# Side-chain requirements for a nanobody against a GNAT family acetyltransferase

A protein surface that combines tryptophan and aliphatic side chains with arginines, glutamates and exposed backbone poses a double problem: a binder must bury the nonpolar groups while supplying partners for the polar ones. Such a site, on a GNAT family acetyltransferase from Lachnospiraceae, was the target of the nanobody examined here. All structures and substitution effects were computed, and none was measured experimentally.

Target sequence: MIQRDDILSMEFLKKTEFTGSHQGMRYRLESVSREEGKVLLATVWPEPFNFVTTPEEKKQREEFTFDEDGVTDAVAWMNDRLFEDREQWQDSRRNWDQCLHLEV

Starting nanobody sequence: QVQLVESGGGLVQAGGSLRLSCTASGRTFSIYPVAWFRQAPGKEREFLATVYFGDDYTYYMDSVKGRFTISRDKGKNTVYLQMDSLKPEDTAVYYCTALEDGPGGAQYWGQGTQVTVSS

The predicted pose of the binder on its target:
Amino acid sequence: MIQRDDILSMEFLKKTEFTGSHQGMRYRLESVSREEGKVLLATVWPEPFNFVTTPEEKKQREEFTFDEDGVTDAVAWMNDRLFEDREQWQDSRRNWDQCLHLEV
Amino acid sequence: QVQLVESGGGLVQAGGSLRLSCTASGRTFSIYPVAWFRQAPGKEREFLATVYFGDDYTYYMDSVKGRFTISRDKGKNTVYLQMDSLKPEDTAVYYCTALEDGPGGAQYWGQGTQVTVSS
């Protein structure tokens, strides 16, 4: 399971996105500016491909408060995604030929 | 920029062994997954096996499971494919591929190394 200690501090998240992987699920945490201030945006998608290469229809997103409580909630949400569809995440790790984008 | 170079191909008798190497310039494989593919004449590129070094997950297609093994040389940017009990149908150009993480990241391919298995 993903733990808070796997995630960088809020100080880093103010400056850059954080990307990780866990058992077939990739995830990204980033600050996003909204009219009323920053939010924490969590995105998950299947391995093996990176954020840019993965089609948008394979991505799932949720917003949280941009503070420690929000990171805790994001971790819980990501773990819920991971365990709800665990077999599908595990199966994705071998799907190297599904999103191949060769520079032509 | 990452460059991948495969090596170790050659001509071998059926039942023999070869070890392929995939070397990445200026990069470690500790956080990136690596996969091996092959392409036989007149056929499409075929996925063979992958390794995720972060948690040691590996997967091999049934056609190579038990015969092929992925490994890594610690302290080098090199991944190996040990191929044992080779068959004529293993004749192909073998490619490694790896992913760069992060925004704007890309999938990298090597130029390939020829493996020919004679009966």
């Amino acid at each position: 399971m993903i733990q808070r200690d796997d995630i960088l501090s809020m100080e880093f998240l103010k400056k850059t996105e954080f990307t990780g992987s866990h058992q077939g699920m990739r995830y990204r945490l980033e600050s996003v500016s909204r009219e009323e201030g920053k939010v924490l945006l969590a995105t998950v998608w299947p391995e093996p491909f990176n954020f840019v290469t993965t089609p948008e229809e394979k991505k799932q997103r949720e917003e949280f408060t941009f503070d420690e409580d929000g990171v805790t909630d994001a971790v819980a949400w990501m773990n819920d995604r991971l365990f709800e569809d665990r077999e599908q995440w595990q199966d994705s790790r071998r799907n190297w030929d599904q999103c191949l984008h060769l520079e032509v | 920029q990452v460059q991948l170079v495969e090596s170790g191909g050659g001509l071998v008798q059926a039942g023999g062994s070869l070890r392929l190497s995939c070397t990445a310039s200026g990069r470690t494989f500790s956080i990136y997954p690596v996969a091996w593919f092959r392409q036989a004449p007149g056929k499409e590129r075929e996925f063979l096996a992958t390794v995720y070094f972060g948690d040691d997950y590996t997967y091999y297609m049934d056609s190579v499971k038990g015969r092929f093994t992925i490994s890594r040389d610690k302290g080098k940017n090199t991944v190996y494919l040990q191929m044992d009990s080779l068959k004529p149908e293993d004749t192909a150009v073998y490619y490694c591929t790896a992913l760069e993480d992060g925004p704007g990241g890309a999938q990298y391919w090597g130029q390939g190394t020829q493996v020919t298995v004679s009966s």

Residues were numbered sequentially along each chain, without an antibody scheme. Initially, framework residues and all three complementarity-determining regions (CDRs) surrounded target Trp96, while CDR2 also met target Arg93 and Arg94. Each candidate was made from and compared with the template, meaning the best design so far, and substitutions were carried forward only where stated.

## Candidate 1

Together, p.Ala35Gly (CDR1), p.Asp55Ser (CDR2) and p.Leu99Met (CDR3) were computed to be strongly unfavorable. In the template, binder Ala35 and Leu99 lay against target Trp96, and binder Asp55 formed a salt bridge with target Arg93. No reliable binding geometry emerged, possibly because both a packing methyl group and a complementary charge were removed.

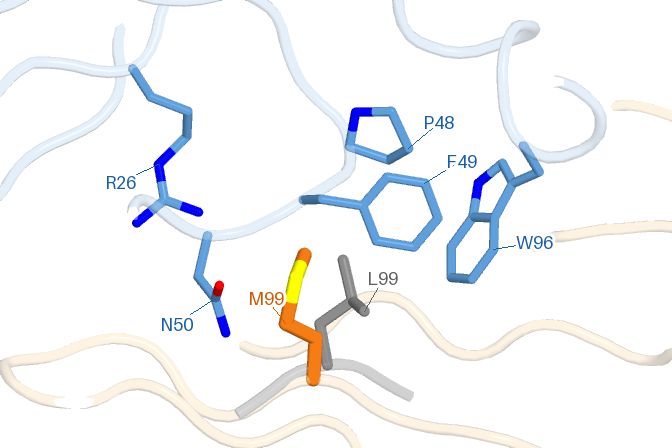
Substitution p.Leu99Met, with the old side chain gray and the new one orange, near target Pro48, Phe49 and Trp96 in blue. Here and below, any dashes link polar atoms that lie close in one sampled model; some don't hold up in repeat predictions, and the text doesn't count them.

## Candidate 2

Combining p.Tyr59Ala (CDR2) with p.Gly102Tyr and p.Gly105Arg (CDR3) was predicted to destabilize the complex greatly. Binder Tyr59 had packed against and hydrogen-bonded to target Arg94, whereas both glycines only grazed target Asn50. The candidate could not be placed confidently, so the lost ring and the added CDR3 bulk both remained possible causes.

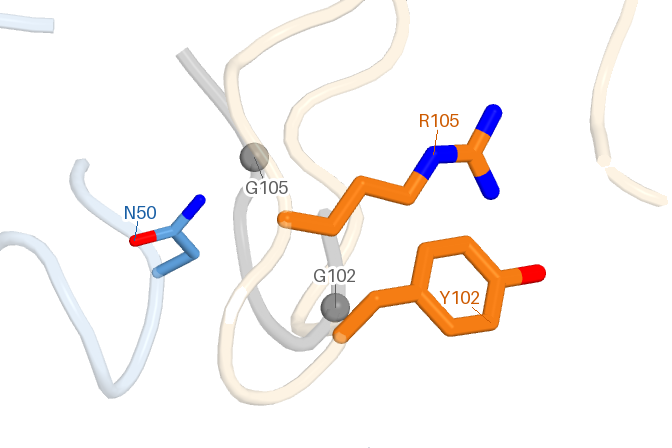
Substitutions p.Gly102Tyr and p.Gly105Arg beside target Asn50.

## Candidate 3

The pair p.Pro33Ala (CDR1) and p.Gln107Leu (CDR3) was computed to be strongly favorable and entered the template. Binder Ala33 preserved packing against target Trp96, and binder Leu107 replaced a marginally engaged amide with a nonpolar contact to target Cys99. Binder Tyr32 gained hydrogen bonds to target Ser21 and Glu47, perhaps because removing proline relaxed CDR1. These gains apparently outweighed the lost contacts of binder Leu99 and Asp101 with target Trp96 and Arg26, respectively.

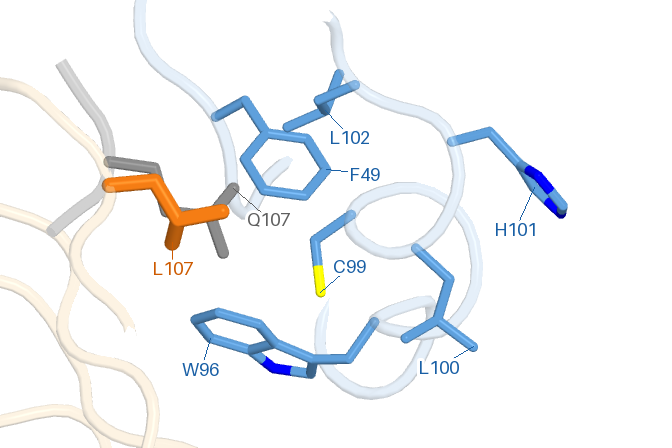
Substitution p.Gln107Leu with target Trp96, Cys99 and Leu100.

## Candidate 4

Substitutions p.Tyr32Leu (CDR1) and p.Gly105Gln (CDR3) were predicted to destabilize the complex. Binder Leu32 still touched target Arg26 but lacked the hydroxyl needed to bond with target Ser21 and Glu47. Binder position 105 exchanged a backbone hydrogen bond to target Asn50 for packing. A restored salt bridge from binder Asp101 to target Arg26 evidently did not compensate.

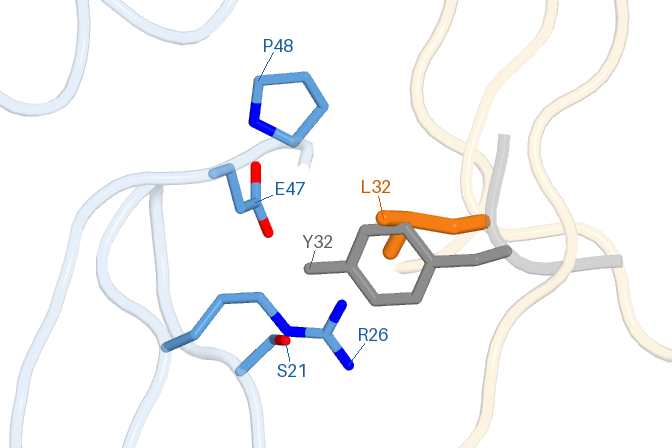
Substitution p.Tyr32Leu facing target Ser21, Arg26 and Glu47.

## Candidate 5

When p.Tyr32Leu and p.Gly105Gln were joined by p.Asp56Gly (CDR2), the computed effect was strongly unfavorable. Binder Leu32 scarcely reached the target, although binder Gln105 bonded to the backbone of target Pro48 and Asn50. Comparison with candidate 4 implicated p.Asp56Gly, yet neither residue at that position made steady target contact. An indirect effect, such as a looser CDR2, was plausible.

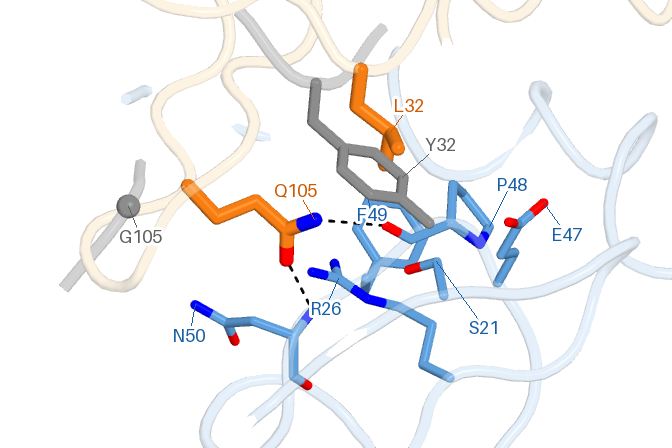
Substitutions p.Tyr32Leu and p.Gly105Gln with target Arg26, Glu47, Pro48 and Asn50.

## Candidate 6

For p.Thr50Phe and p.Tyr52His (CDR2) with p.Leu107Trp (CDR3), a large destabilization was predicted. Binder Thr50 had hydrogen-bonded to target Trp96, binder Tyr52 had spanned target Glu47, Pro48 and Arg93, and binder Leu107 had met target Cys99. No dependable pose was obtained; two larger aromatics may have crowded the tryptophan region.

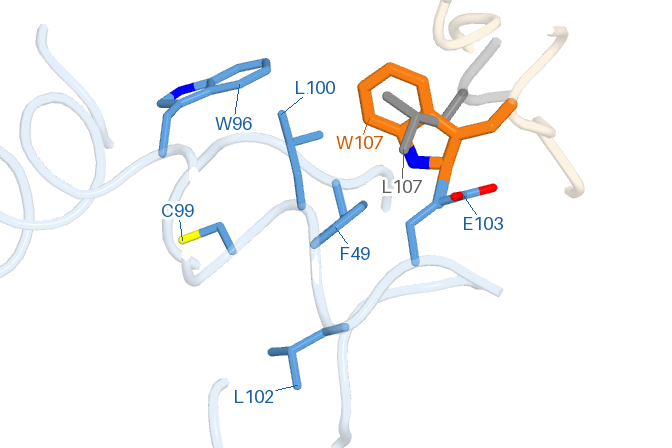
Substitution p.Leu107Trp near target Trp96, Cys99 and Leu102.

## Candidate 7

The CDR2 substitutions p.Asp55Arg and p.Tyr57Asn were computed to be highly unfavorable. Both original residues had held target Arg93, one by charge and the other by packing. The new arrangement was uncertain, but confronting that arginine with another positive charge while removing its aromatic cover offered a likely explanation.

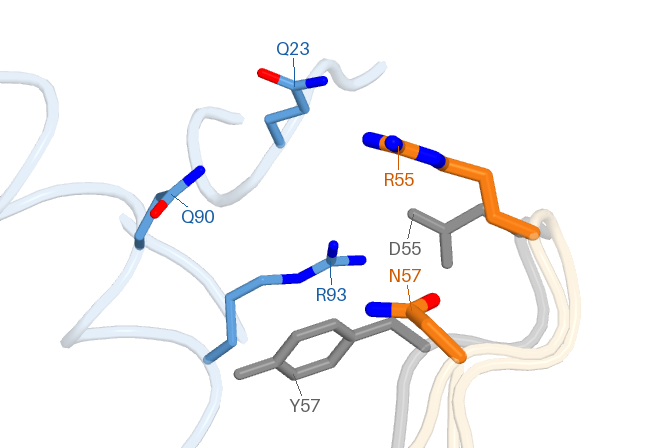
Substitutions p.Asp55Arg and p.Tyr57Asn, overlaid on the template pose, near target Gln23, Gln90 and Arg93.

## Candidate 8

Within CDR3, p.Gly102Leu, p.Pro103Gly and p.Gly104Glu were computed to be unfavorable. The original segment had only brushed the target around Asn50. Binder Glu104 gained a backbone hydrogen bond to that residue, and binder Leu99 regained packing against target Trp96. The contacts therefore did not explain the outcome, which may have reflected altered loop geometry.

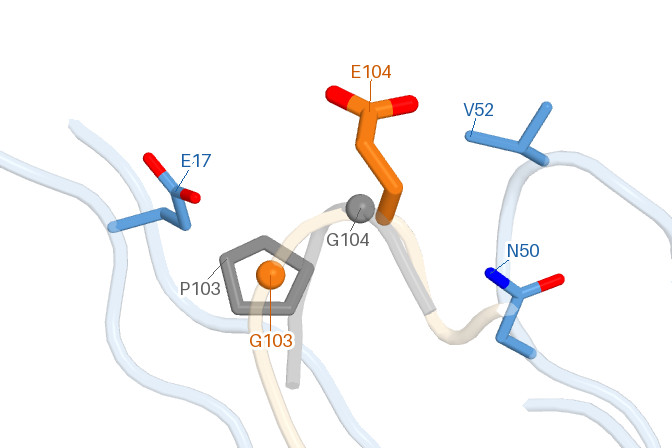
Substitutions p.Pro103Gly and p.Gly104Glu beside target Glu17, Asn50 and Val52.

## Candidate 9

Introducing p.Ala33Phe (CDR1) with p.Thr50Val and p.Tyr59Asn (CDR2) was predicted to destabilize the complex severely. Binder Phe33 and Val50 both touched target Trp96, but valine could not supply threonine's hydrogen bond. Binder Asn59 bonded to the backbone of target Arg93 in place of tyrosine's contacts with target Arg94. The nanobody shifted, perhaps to accommodate phenylalanine, and its framework Phe37 and Arg45 left target Leu100.

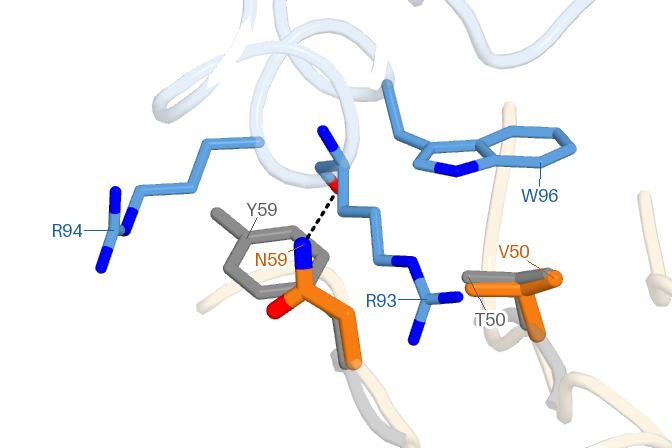
Substitutions p.Thr50Val and p.Tyr59Asn near target Arg93, Arg94 and Trp96, with the template overlaid on the new pose.

## Candidate 10

The set p.Asp55Asn (CDR2), p.Thr97Arg and p.Leu107Asn (CDR3) was computed to be strongly unfavorable. It neutralized the salt-bridge partner of target Arg93 and put charged or polar groups where the binder had packed against target Trp96 and Cys99. The cost of burying such groups may explain why no credible complex was modelled.

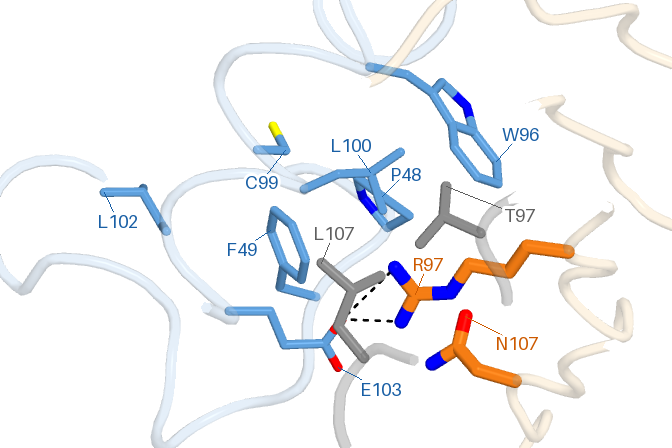
Substitutions p.Thr97Arg and p.Leu107Asn with target Phe49, Trp96 and Cys99.

## Candidate 11

With p.Tyr32His and p.Ala35Tyr (CDR1) plus p.Tyr57Trp (CDR2), the complex was predicted to be far less stable. Binder Tyr32 had bonded to target Ser21 and Glu47, and binder Tyr57 had covered target Arg93. The binding mode was unresolved, although tyrosine plausibly overfilled the space that binder Ala35 had occupied against target Trp96.

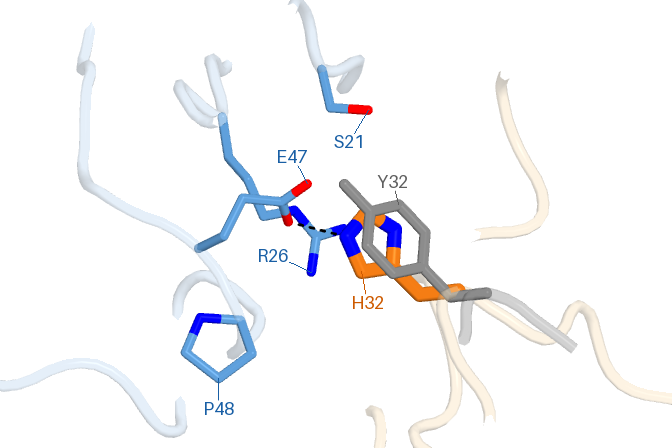
Substitution p.Tyr32His near target Ser21, Arg26 and Glu47.

## Candidate 12

In CDR2, p.Tyr52Trp with p.Tyr57Ser was computed to be highly unfavorable. Both binder tyrosines had rested against target Arg93, the first also bonding to its backbone. Enlarging one ring and deleting the other may have spoiled that fit, but no trustworthy pose was available to show it.

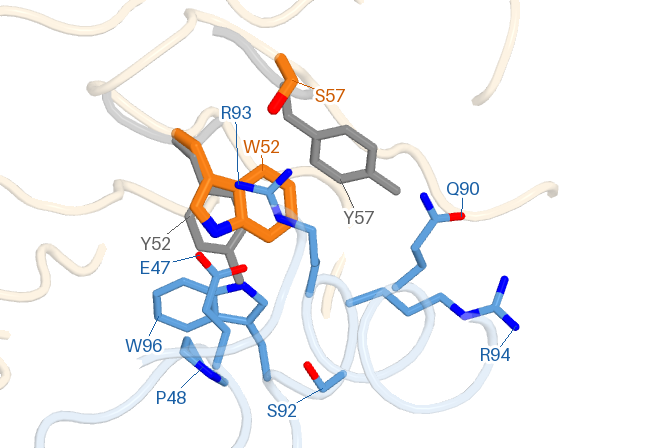
Substitutions p.Tyr52Trp and p.Tyr57Ser, overlaid on the template pose, near target Glu47, Pro48 and Arg93.

## Candidate 13

Together, p.Gly54Ser (CDR2), p.Gly105Gln and p.Ala106Val (CDR3) were predicted to stabilize the complex, and all entered the template. Binder Gln105 replaced glycine's backbone bond to target Asn50 with bonds to the target backbone at Pro48 and Asn50, and packed against target Phe49 and Asn50. At previously unengaged positions, binder Val106 met target Val104 and binder Ser54 made glancing contacts. Binder Tyr52 and Tyr57 gained hydrogen bonds to target Trp96 and Arg94, respectively. No substitution could be credited alone, and Gln105 had also appeared in unfavorable candidates 4 and 5.

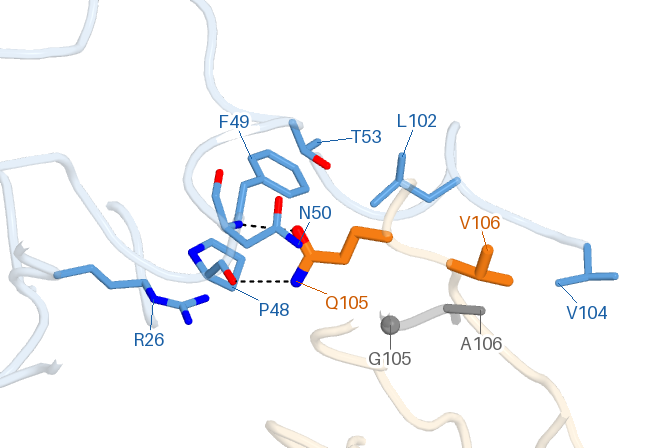
Substitutions p.Gly105Gln and p.Ala106Val near target Pro48, Phe49, Asn50 and Val104, with the previous template overlaid on the new pose.

## Candidate 14

For p.Tyr57Ser and p.Tyr59Arg in CDR2, the computed effect was strongly unfavorable. The tyrosines had covered target Arg93 and Arg94, whereas serine made no persistent contact and arginine lay against target Ser92. Binder Thr50 also lost its hydrogen bond to target Trp96, and binder Tyr52 left target Arg93, suggesting that the replaced rings had supported the wider CDR2 interface.

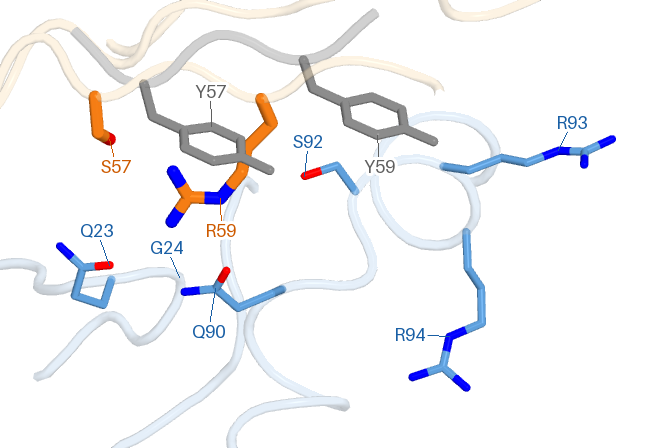
Substitutions p.Tyr57Ser and p.Tyr59Arg with target Ser92, Arg93 and Arg94.

## Candidate 15

Combining p.Ala35Glu (CDR1) with p.Val106Ile and p.Leu107Ile (CDR3) was predicted to destabilize the complex greatly. No convincing pose remained, possibly because a carboxylate replaced the methyl group facing target Trp96. Altered branching could also have mattered: binder Leu107 had nestled among target Trp96, Cys99, Leu100, Leu102 and Glu103, while binder Val106 had touched target Val104.

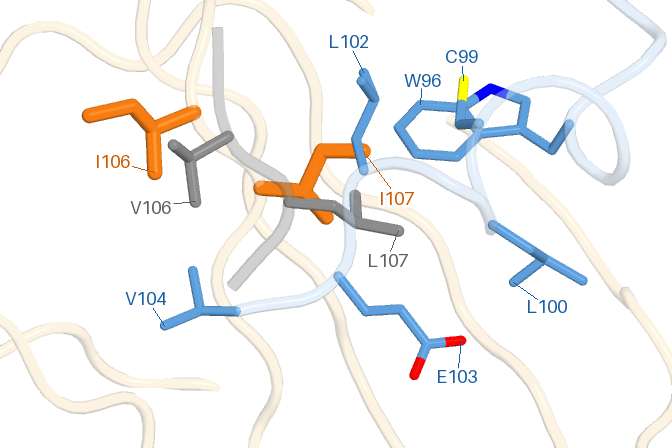
Substitutions p.Val106Ile and p.Leu107Ile, overlaid on the template pose, near target Cys99, Leu102 and Val104.

## Candidate 16

The CDR2 pair p.Thr50Pro and p.Tyr52Phe was computed to be unfavorable. Both new residues packed against target Trp96, but neither hydrogen-bonded to it. Binder Phe52 also lacked tyrosine's bond to the backbone of target Arg93 and its contact with target Pro48. Packing alone appeared insufficient to replace the hydroxyl groups, although proline may also have strained the backbone.

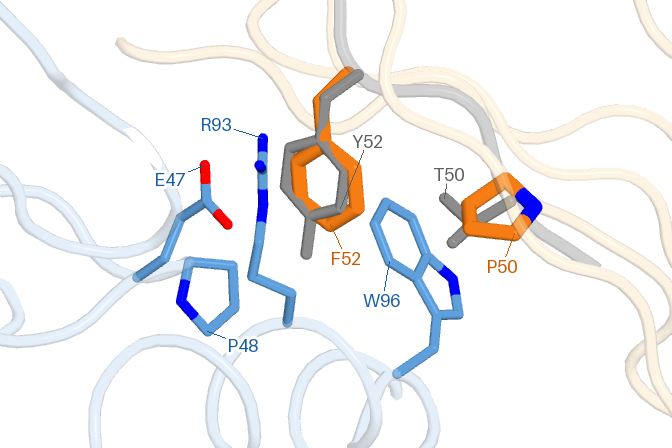
Substitutions p.Thr50Pro and p.Tyr52Phe beside target Glu47, Pro48, Arg93 and Trp96.

## Candidate 17

Substitutions p.Tyr52Trp (CDR2) and p.Asp101Thr (CDR3) were predicted to destabilize the complex strongly. Binder Trp52 retained most of tyrosine's contacts, though not the hydrogen bond to target Trp96. Binder Thr101 lost the salt bridge to target Arg26 and the backbone bond to target Asn50, while binder Tyr32 disengaged from target Glu47. Either substitution could have disturbed this polar network.

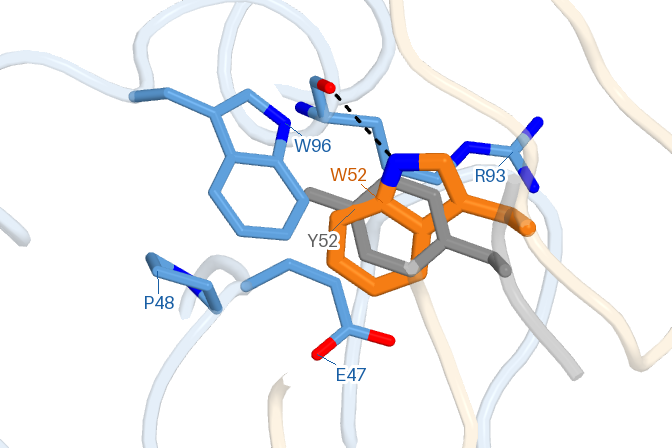
Substitution p.Tyr52Trp with target Glu47, Pro48, Arg93 and Trp96.

## Final design and target preferences

Candidate 13 was the best design overall and was computed to be far more favorable than the start. It carried p.Pro33Ala, p.Gly54Ser, p.Gly105Gln, p.Ala106Val and p.Gln107Leu, and its interface was modelled with confidence.

Final nanobody sequence: QVQLVESGGGLVQAGGSLRLSCTASGRTFSIYAVAWFRQAPGKEREFLATVYFSDDYTYYMDSVKGRFTISRDKGKNTVYLQMDSLKPEDTAVYYCTALEDGPGQVLYWGQGTQVTVSS

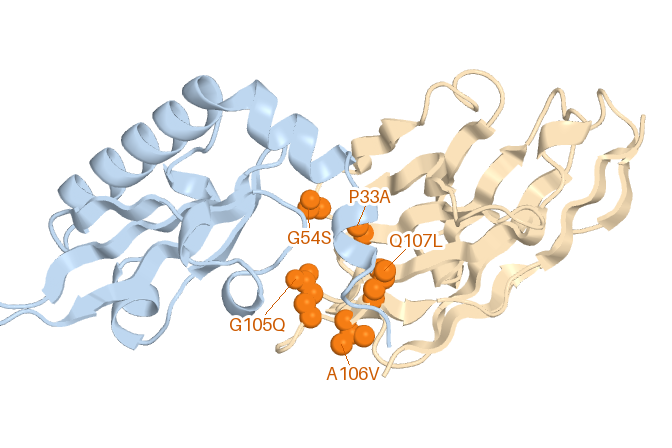
The final complex, with the target pale blue, the binder pale orange and side chains differing from the start as orange spheres.

Because substitutions were made in groups, preferences at individual positions remained inferences. Around target Trp96, the predictions favored small binder residues at 33 and 35, hydroxyl groups on binder Thr50 and Tyr52, and nonpolar walls from binder Phe37, Phe47 and Leu99. Target Arg93 and Arg94 were best served by the charge of binder Asp55 and the rings of binder Tyr52, Tyr57 and Tyr59.

At the polar edge, the predictions favored binder Tyr32 against target Ser21 and Glu47, accompanied by binder Asp101 at target Arg26 and binder Gln105 along the target's Pro48 to Asn50 loop. The target's C-terminal segment suited the aliphatic binder residues Val106 and Leu107, the latter also pairing backbone to backbone with target Leu102 and Val104. The predictions disfavored combinations that put bulk or charge beside target Trp96, stripped aromatic or acidic partners from target Arg93 and Arg94, or removed hydrogen-bonding hydroxyls.